# Fitting an antibody to a staphylococcal pathogenicity island protein

How do you grip a surface where oily and charged groups sit side by side? That is the problem at this mostly helical site on a Staphylococcus pathogenicity island protein. Its leucines and aromatic rings lie among glutamines, acids and a lysine, and covering a polar group costs energy unless something replaces the water it loses.

The target sequence: MTKNIQARVELQLYDLFDQTKFELSELNQSKSLVINGPDSQLIKRGLDISYLQGQKRAIDHIDAILKSYPDEQDFISNFNEYTTKVLNDYDTALQKFKMLEQPTSDYEDILAHHYTLMGQKFIIDSINTTIINQ

Our starting antibody Fv: VH: EVHLLESGGNLVQPGGSLRLSCAASGFSILRFSASWVRQAPGKGLEWVSGVNNPIGIIDYADAVKGRFTITRDNSKNTLYLQMNSLRAEDTAIYYCAKSRFSLFSLTLESWGQGTLVTVSS VL: DIQMTQSPSSLSASVGDRVTITCQASQDIDDDLAWYQQKPGKAPELRIYDATTLQTGVPSRFSGSGSGTDFTFTISSLQPEDIATYYCQQAYSYPYTFGPGTKVDIK

Predicted complex (target, then binder):
């Protein structure tokens, strides 16, 4: 029976990683889409990948915090620091996205960055819910 | 082993209220988009409402807007449909369905067996 | 709202026949089109998504084609277990409307 927060978070990260990896693999499989599919599906695929890679990045980072900080309070403190950074970056990226009036030379980076941070935010929100509920 | 189980369908008078539940297992309700779809007796499928959980958008068909509300209970992995001001034309089997992962489109890959709502005097 | 139509509304065919159902969207929906099979008394089941991609576990006799506004669902060799009503659905934008359905029976 898993009793502490870190063991519960570790189990949740395994589940989240399995789902993220599966969906990335599904998106990676179709070469026919590149040759024959509509260009709008390629754009959607690219943004879906950015989101899922953001999730993977957050999962890997939180897993590194788990391994680095076996003490519960040290883990929570470092997780909260990471959460604050992601949320601040998300707010900045969202404002930059909202202020676009026309395509710029970095438009693709702005889009990809925003969706990557959306993915990171989903993971930190999910893990934070687990921490708070115990 | 994705599974969706609807419940809460009942006989109710016009103007009444019901809350439908959709208990999900084999996936997190928060990770995937989900929808309520209804089917009146002898009729076709009608999309009622849905939540795009990755983006955080909730939408409703015009016929139910203002009367129906989707909510979620993350701790129970359950989606709800609160139905108020029910009308005879709301009589249908209500299905809960899980979407394939996509930020931008909604394709319903897994369906529950449905719960019957009957609105009559 | 995007309106979806289907043709025919019903059909009867013999085992082994090729069956074709068409679906039209009132505006360009790219390939964001799904096909569902609903057997009598059962919940719908996804058969095809993104207009042409078979859902995992779906027999190869099922296929889909089209993009934009005009879409086709084909059963290459009708089997007794294919008796059902078939629905198209646009997955492009809210509200995610269904076609009216096509009832397929065996002669």
């Amino acid at each position: 029976m898993t009793k502490n927060i870190q063991a519960r978070v570790e189990l949740q990260l395994y589940d989240l990683f399995d789902q993220t990896k599966f969906e990335l693999s599904e998106l990676n499989q179709s070469k026919s889409l590149v040759i024959n599919g509509p260009d709008s599906q390629l754009i959607k695929r690219g943004l879906d990948i950015s989101y899922l890679q953001g999730q993977k990045r957050a999962i890997d980072h939180i897993d590194a915090i788990l391994k680095s900080y076996p003490d519960e309070q040290d883990f929570i403190s470092n997780f909260n620091e990471y959460t604050t950074k992601v949320l601040n970056d998300y707010d900045t990226a969202l404002q930059k996205f909202k202020m676009l009036e026309q395509p710029t030379s970095d438009y693709e980076d702005i889009l990809a960055h925003h969706y990557t941070l959306m993915g990171q935010k989903f993971i930190i929100d999910s893990i934070n819910t687990t921490i708070i509920n115990q | 082993e994705v599974h969706l189980l609807e419940s809460g369908g009942n006989l109710v008078q016009p103007g009444g209220s019901l809350r439908l539940s959709c208990a999900a297992s084999g996936f997190s309700i928060l990770r995937f988009s989900a929808s309520w779809v209804r089917q009146a007796p002898g009729k076709g499928l009608e999309w009622v409402s849905g939540v795009n959980n990755p983006i955080g958008i909730i939408d409703y068909a015009d016929a139910v807007k203002g009367r129906f509300t989707i909510t979620r209970d993350n701790s129970k992995n359950t989606l709800y449909l609160q139905m108020n001001s029910l009308r005879a034309e709301d009589t249908a089997i209500y299905y809960c369905a899980k979407s394939r992962f996509s930020l931008f489109s909604l394709t319903l890959e897994s369906w529950g067996q449905g719960t019957l709502v009957t609105v009559s005097s | 709202d995007i309106q979806m139509t289907q043709s025919p509304s019903s059909l009867s065919a013999s085992v082994g026949d090729r069956v074709t159902i068409t679906c039209q969207a009132s505006q360009d929906i790219d390939d964001d089109l799904a096909w569902y099979q609903q057997k009598p008394g059962k919940a719908p089941e996804l058969r095809i998504y993104d207009a042409t991609t078979l859902q995992t576990g779906v027999p190869s006799r099922f296929s889909g084609s089209g993009s934009g506004t005009d879409f086709t669902f084909t059963i290459s060799s009708l089997q007794p277990e294919d008796i059902a009503t078939y629905y198209c659905q646009q997955a492009y934008s809210y509200p995610y409307t269904f076609g009216p359905g096509t009832k397929v029976d065996i002669k």

Residues are numbered sequentially along each chain. Every structure and binding effect here is calculated, and none is measured. We compare each candidate with the best design so far, the incumbent.

## Isoleucine in place of heavy-chain Phe101

We begin with isoleucine in place of heavy-chain Phe101, whose ring rests against the target's Glu23, Asp48, Tyr51 and Leu52. The candidate is predicted to bind far more weakly, with no reliable pose. A smaller, branched side chain probably cannot cover the same surface.

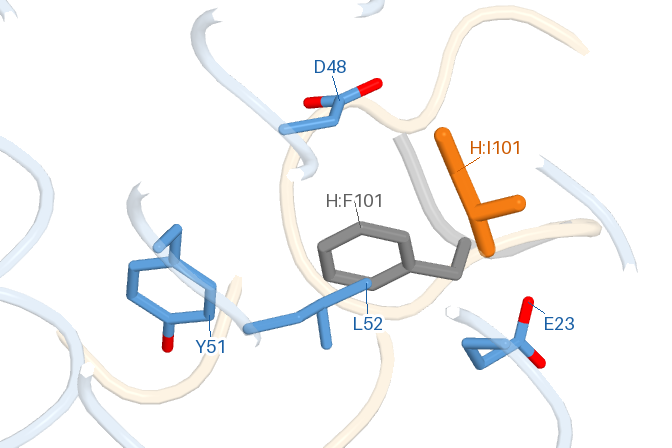
Isoleucine in place of heavy-chain Phe101, overlaid on the starting pose near target Glu23, Asp48, Tyr51 and Leu52, with the old side chain gray, the new orange and the target blue. Here and below, any dashes link polar atoms that lie close in one sampled model; the text goes by what most predictions agree on, which may be fewer bonds.

## Serine in place of light-chain Asp30

Light-chain Asp30 hydrogen-bonds to target Ser40. Putting serine there is predicted to be neutral. The bond survives, so a hydroxyl seems an adequate partner, but the incumbent stays.

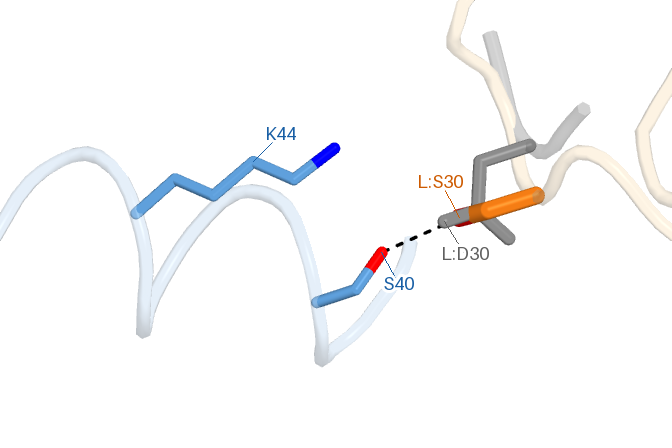
Serine in place of light-chain Asp30, beside target Ser40 and Lys44.

## Mutations at heavy-chain 30, 54, 101 and 104

Now we put glycine in place of heavy-chain Leu30, leucine in place of Pro54, tryptophan in place of Phe101 and isoleucine in place of Phe104. On the target, Leu30 touches Phe122, Pro54 touches Tyr51, Phe101 covers the patch we just saw, and Phe104 meets Lys44, Leu47 and Tyr115.

The combination is computed to be strongly unfavorable. Its placement is uncertain, and we cannot blame any one mutation.

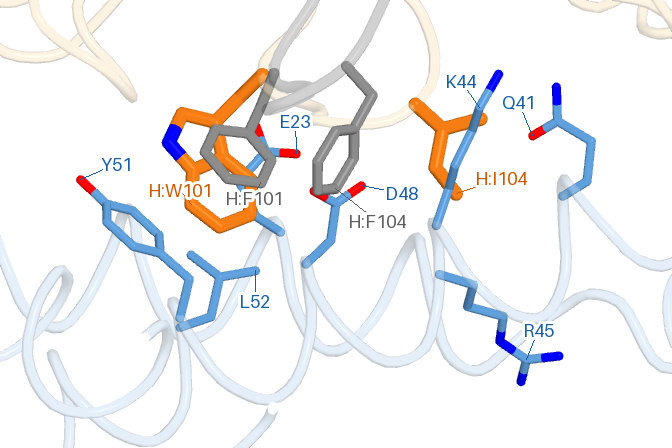
Heavy-chain Trp101 and Ile104, overlaid on the earlier pose near target Lys44, Asp48, Tyr51 and Leu52.

## Serine in place of light-chain Asp32

Light-chain Asp32 hydrogen-bonds to target Gln41 and forms a salt bridge with Lys44. With serine instead, the prediction comes out about level, and we keep the aspartate. Only the Gln41 bond remains, suggesting that this salt bridge adds little.

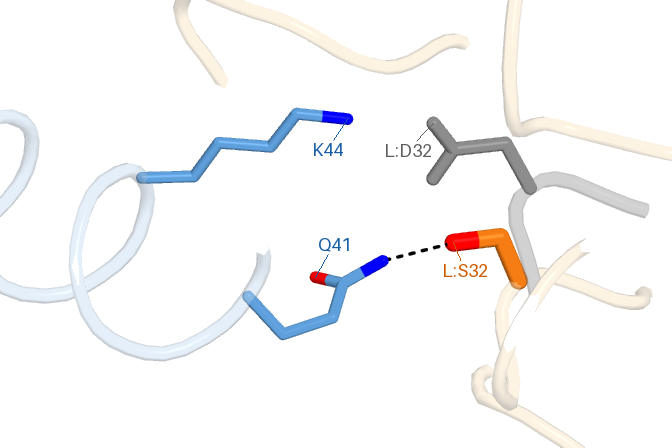
Serine in place of light-chain Asp32, with target Gln41 and Lys44.

## Alanine in place of light-chain Asp31

Next door, we try alanine in place of light-chain Asp31, which lies against target Pro38 and Gln41 and hydrogen-bonds to the latter. This candidate is predicted to bind more tightly and becomes the incumbent. Alanine still touches Pro38, while its backbone bonds to Gln41. It may preserve the fit without the cost of partly burying a charge.

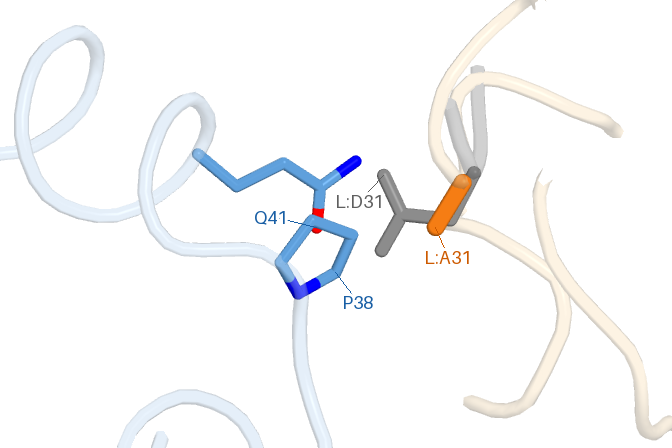
Alanine in place of light-chain Asp31, against target Pro38 and Gln41.

## Mutations at heavy-chain 31 and 104, light-chain 32 and 92

Here serine replaces heavy-chain Arg31, which contacts target Gln19 and Phe122 and hydrogen-bonds to Thr20 and Gln55. Methionine replaces heavy-chain Phe104, the ring against target Lys44, Leu47 and Tyr115. Asparagine replaces light-chain Asp32, partner to target Gln41 and Lys44, and isoleucine replaces light-chain Tyr92, which grazes that lysine.

The candidate comes out far behind in the prediction. No dependable complex emerges, leaving the cause unresolved.

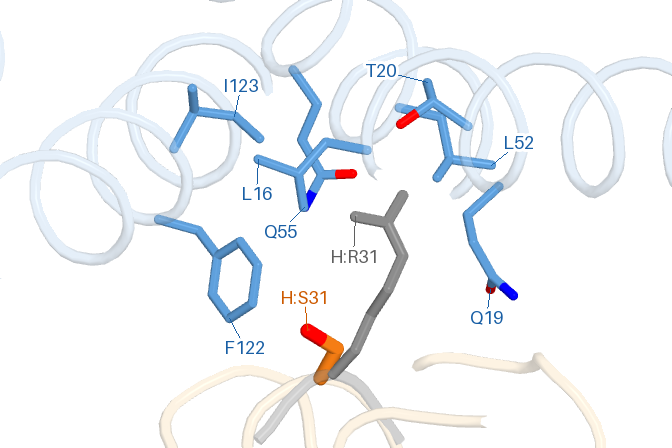
Serine in place of heavy-chain Arg31, overlaid on the earlier pose near target Gln19, Thr20, Gln55 and Phe122.

## Threonine in place of heavy-chain Arg31

Take threonine alone in place of heavy-chain Arg31, with its reach to target Gln19, Thr20, Gln55 and Phe122. This is predicted to be severely deleterious, and the pose becomes uncertain. Threonine is probably too short to span those residues.

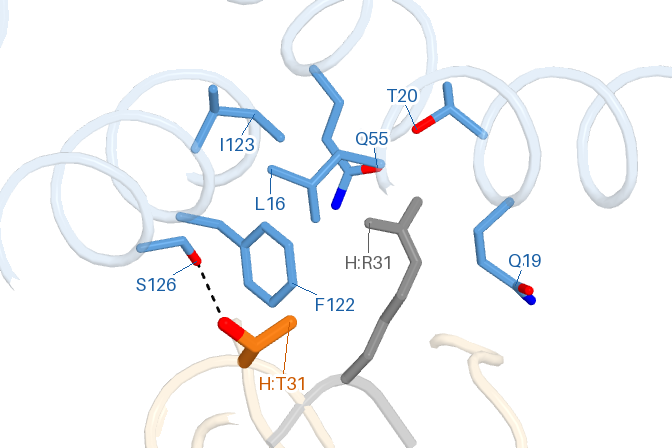
Threonine in place of heavy-chain Arg31, near target Gln19, Thr20, Gln55 and Phe122.

## Valine in place of heavy-chain Asn53

Heavy-chain Asn53 has no consistent contact with the target. Valine in its place is computed to be favorable, and we carry it forward. It settles against target Phe122, plausibly because its methyl groups suit an aromatic face better than a polar amide does.

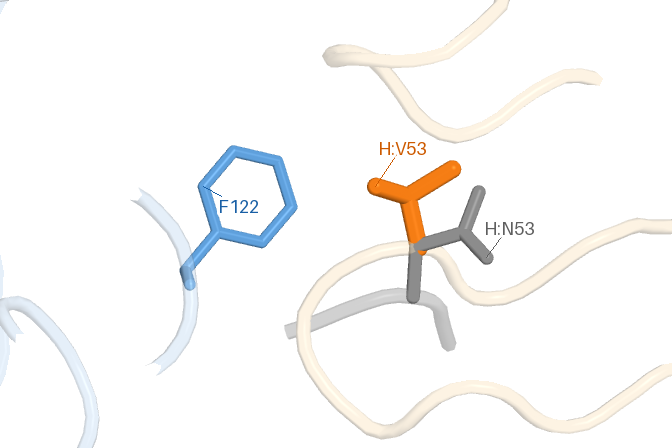
Valine in place of heavy-chain Asn53, beside target Phe122.

## Lysine in place of light-chain Ala31

What about lysine in place of light-chain Ala31, now resting on target Gln41? Binding is predicted to be weaker, so alanine stays. Lysine touches the same glutamine, and the contacts alone don't explain the loss. Since alanine beats both aspartate and lysine, this spot may prefer something small and uncharged.

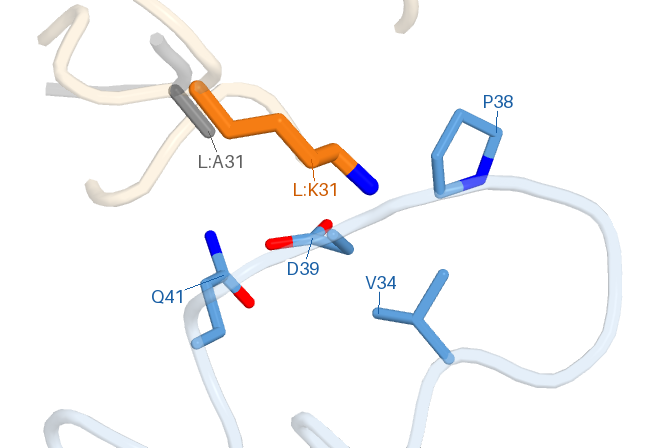
Lysine in place of light-chain Ala31, near target Pro38, Asp39 and Gln41.

## Mutations at heavy-chain 102, 103 and 104, light-chain 56

We put threonine in place of heavy-chain Ser102, glutamine in place of Leu103 and tyrosine in place of Phe104, plus glycine in place of light-chain Thr56, which has no stable contact. Ser102 brushes target Asp48. Leu103 lies against target Asp48, Tyr51 and Tyr115, its backbone bonding to Asp48, while Phe104 covers target Lys44, Leu47 and Tyr115.

Predicted binding is much weaker, without a trustworthy pose. Adding polar groups to this oily loop may be costly, though no mutation is isolated.

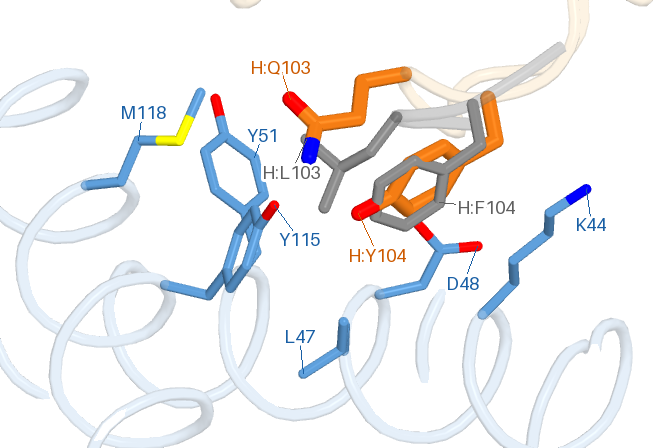
Heavy-chain Gln103 and Tyr104, overlaid on the earlier pose near target Leu47, Asp48, Tyr51 and Tyr115.

## Mutations at heavy-chain 31 and 54, light-chain 52 and 92

Tyrosine goes in place of heavy-chain Arg31, currently touching target Leu16 and Gln19 and bonding to Thr20 and Gln55. Asparagine replaces heavy-chain Pro54, which skims target Tyr51 and Met118. Serine replaces light-chain Thr52 and histidine replaces light-chain Tyr92, neither in regular contact.

Together they come out ahead in the prediction, and all four enter the incumbent. Heavy-chain Tyr31 hydrogen-bonds to target Gln12 and lies against Gln12, Leu16 and Phe122. Heavy-chain Asn54 touches and hydrogen-bonds to target Tyr51. Light-chain His92 grazes target Lys44, and light-chain Ser52 stays clear. Tyrosine's ring and hydroxyl plausibly suit this mixed surface, but we cannot divide the credit.

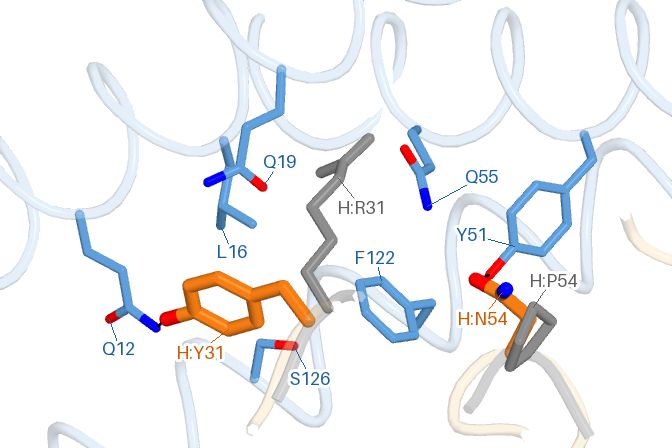
Heavy-chain Tyr31 and Asn54, with target Gln12, Leu16, Tyr51 and Phe122.

## Isoleucine in place of heavy-chain Phe101, glutamine in place of light-chain Asp32

Isoleucine again replaces heavy-chain Phe101, the ring on target Glu23, Asp48, Tyr51 and Leu52. Glutamine also replaces light-chain Asp32, which pairs with target Lys44. The result is computed to be highly unfavorable.

The antibody shifts. Heavy-chain Ile101 trades target Asp48 for Gln19, and the salt bridge becomes a hydrogen bond. Heavy-chain Tyr31 leaves target Leu16 and Phe122 for Ser126, and heavy-chain Leu103 stops packing against target Asp48. New contacts from heavy-chain Phe32 and Lys98, to target Leu16 and Gln19 respectively, apparently cannot compensate. Given its earlier result alone, isoleucine is the likelier cause.

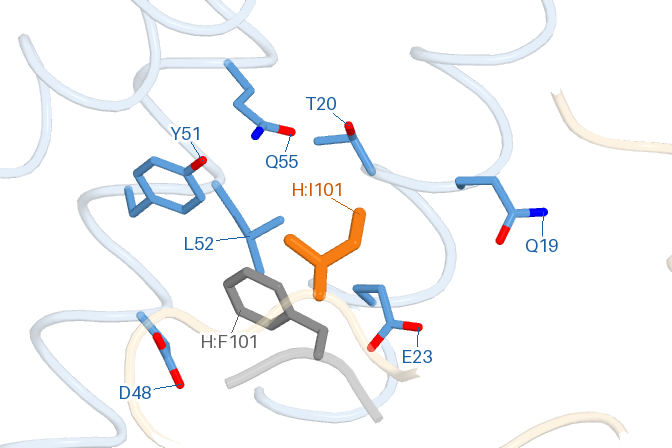
Isoleucine in place of heavy-chain Phe101, among target Gln19, Glu23, Asp48, Tyr51 and Leu52.

## Leucine in place of heavy-chain Phe101

Consider leucine in place of heavy-chain Phe101, facing the same four target residues. The prediction puts it far behind, with no settled pose. Hydrophobicity alone seems insufficient, and phenylalanine's size and flat shape probably matter.

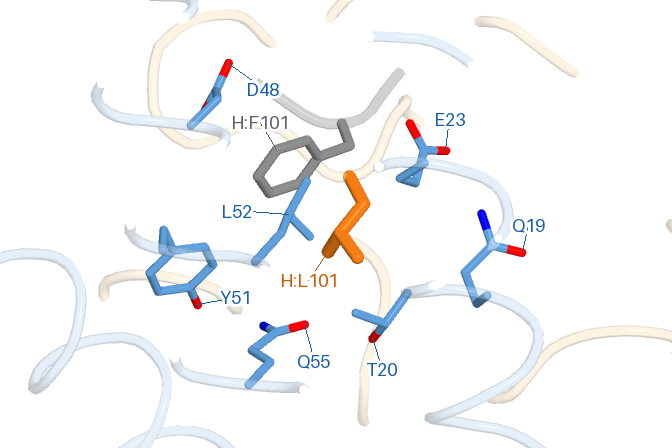
Leucine in place of heavy-chain Phe101, near target Glu23, Asp48, Tyr51 and Leu52.

## Mutations at heavy-chain 31, 103 and 104, light-chain 50

Isoleucine replaces heavy-chain Tyr31, which meets target Gln12, Leu16 and Phe122. Methionine replaces heavy-chain Leu103 and asparagine replaces Phe104, which together cover target Lys44, Leu47, Asp48, Tyr51 and Tyr115. Glutamate replaces light-chain Asp50, at the fringe of target Gln41.

This set is predicted to be strongly deleterious, and its pose is unresolved. Losing two aromatic rings could explain that, but individual effects are unknown.

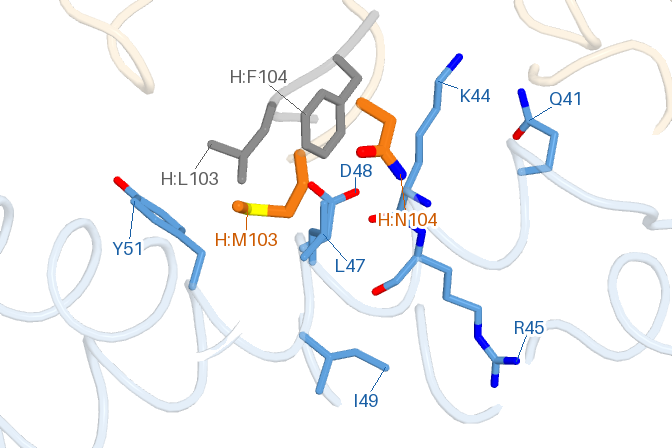
Heavy-chain Met103 and Asn104, overlaid on the earlier pose near target Lys44, Leu47, Asp48 and Tyr51.

## Asparagine in place of heavy-chain Leu103, leucine in place of light-chain Asp30

We put asparagine in place of heavy-chain Leu103, set against target Asp48, Tyr51 and Tyr115, and leucine in place of light-chain Asp30, now bonded to target Ser40 and paired with Lys44. The pair is predicted to bind much more weakly and cannot be placed reliably. Either could be responsible, since one adds polarity beside aromatic rings and the other removes a polar partner.

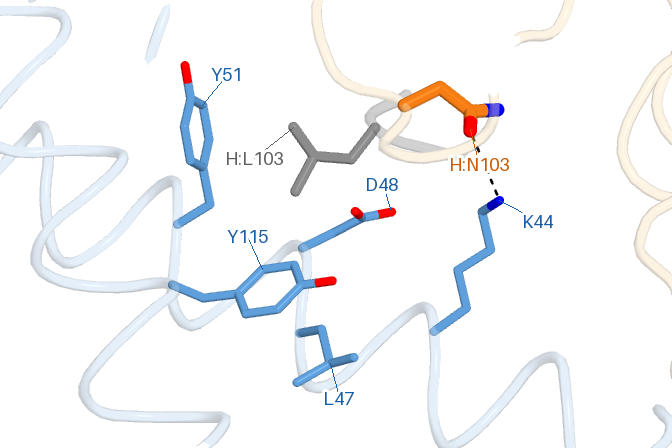
Asparagine in place of heavy-chain Leu103, near target Asp48, Tyr51 and Tyr115.

## Asparagine in place of heavy-chain Phe32, histidine in place of heavy-chain Asn54

Asparagine replaces heavy-chain Phe32, which leans on target Gln19. Histidine replaces heavy-chain Asn54, which touches and hydrogen-bonds to target Tyr51. The pair is predicted to be beneficial, and we keep both.

Heavy-chain Asn32 hydrogen-bonds to target Gln19, and heavy-chain His54 retains both interactions with target Tyr51. The amide pairing may help, as may histidine's ring, but neither is tested alone.

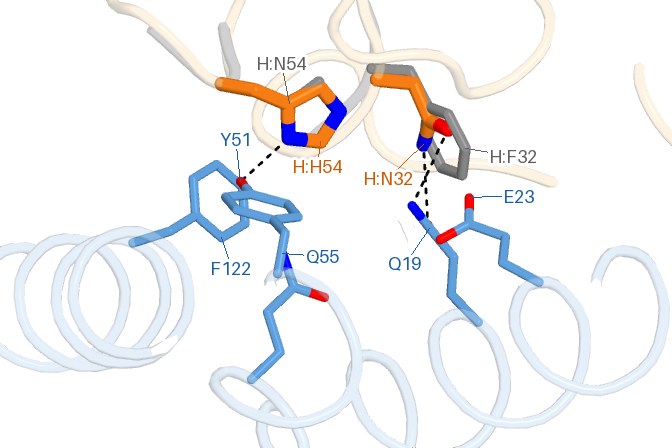
Heavy-chain Asn32 and His54, with target Gln19 and Tyr51.

## The resulting design

That candidate is our best, predicted to bind far more tightly than the start, with a confidently modelled interface. It carries heavy-chain Tyr31, Asn32, Val53 and His54, and light-chain Ala31, Ser52 and His92.

Its sequence: VH: EVHLLESGGNLVQPGGSLRLSCAASGFSILYNSASWVRQAPGKGLEWVSGVNVHIGIIDYADAVKGRFTITRDNSKNTLYLQMNSLRAEDTAIYYCAKSRFSLFSLTLESWGQGTLVTVSS VL: DIQMTQSPSSLSASVGDRVTITCQASQDIDADLAWYQQKPGKAPELRIYDASTLQTGVPSRFSGSGSGTDFTFTISSLQPEDIATYYCQQAHSYPYTFGPGTKVDIK

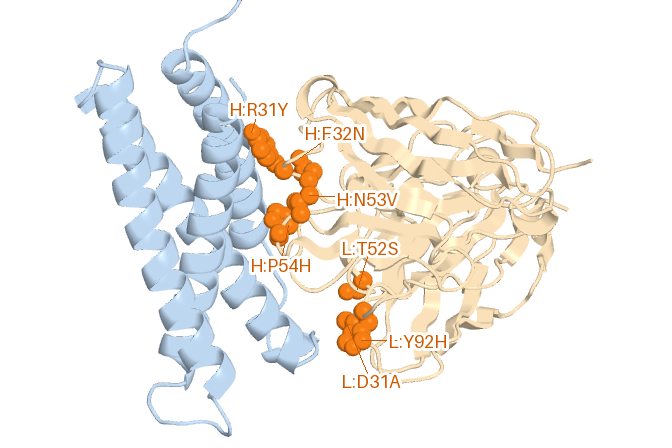
The final complex, with the target pale blue, the antibody pale orange and side chains that differ from the start as orange spheres.

## What this target wants

The predictions favor a hydrophobic heavy-chain CDR3, with Phe101, Leu103 and Phe104 covering the target around Asp48, Tyr51 and Tyr115. The evidence is firmest for Phe101, since the other two change only alongside other mutations.

Around that core, they favor valine at heavy-chain 53, against target Phe122, and a large side chain capable of hydrogen bonding at heavy-chain 31. Hydrogen-bond partners at heavy-chain 32 and 54 appear to suit target Gln19 and Tyr51. Light-chain 31 does best with alanine, while light-chain 30 and 32 each tolerate aspartate or serine.

They argue against aliphatic replacements for heavy-chain Phe101, a short side chain at heavy-chain 31 and a charge at light-chain 31, and, less certainly, against polar residues at heavy-chain 103 and 104.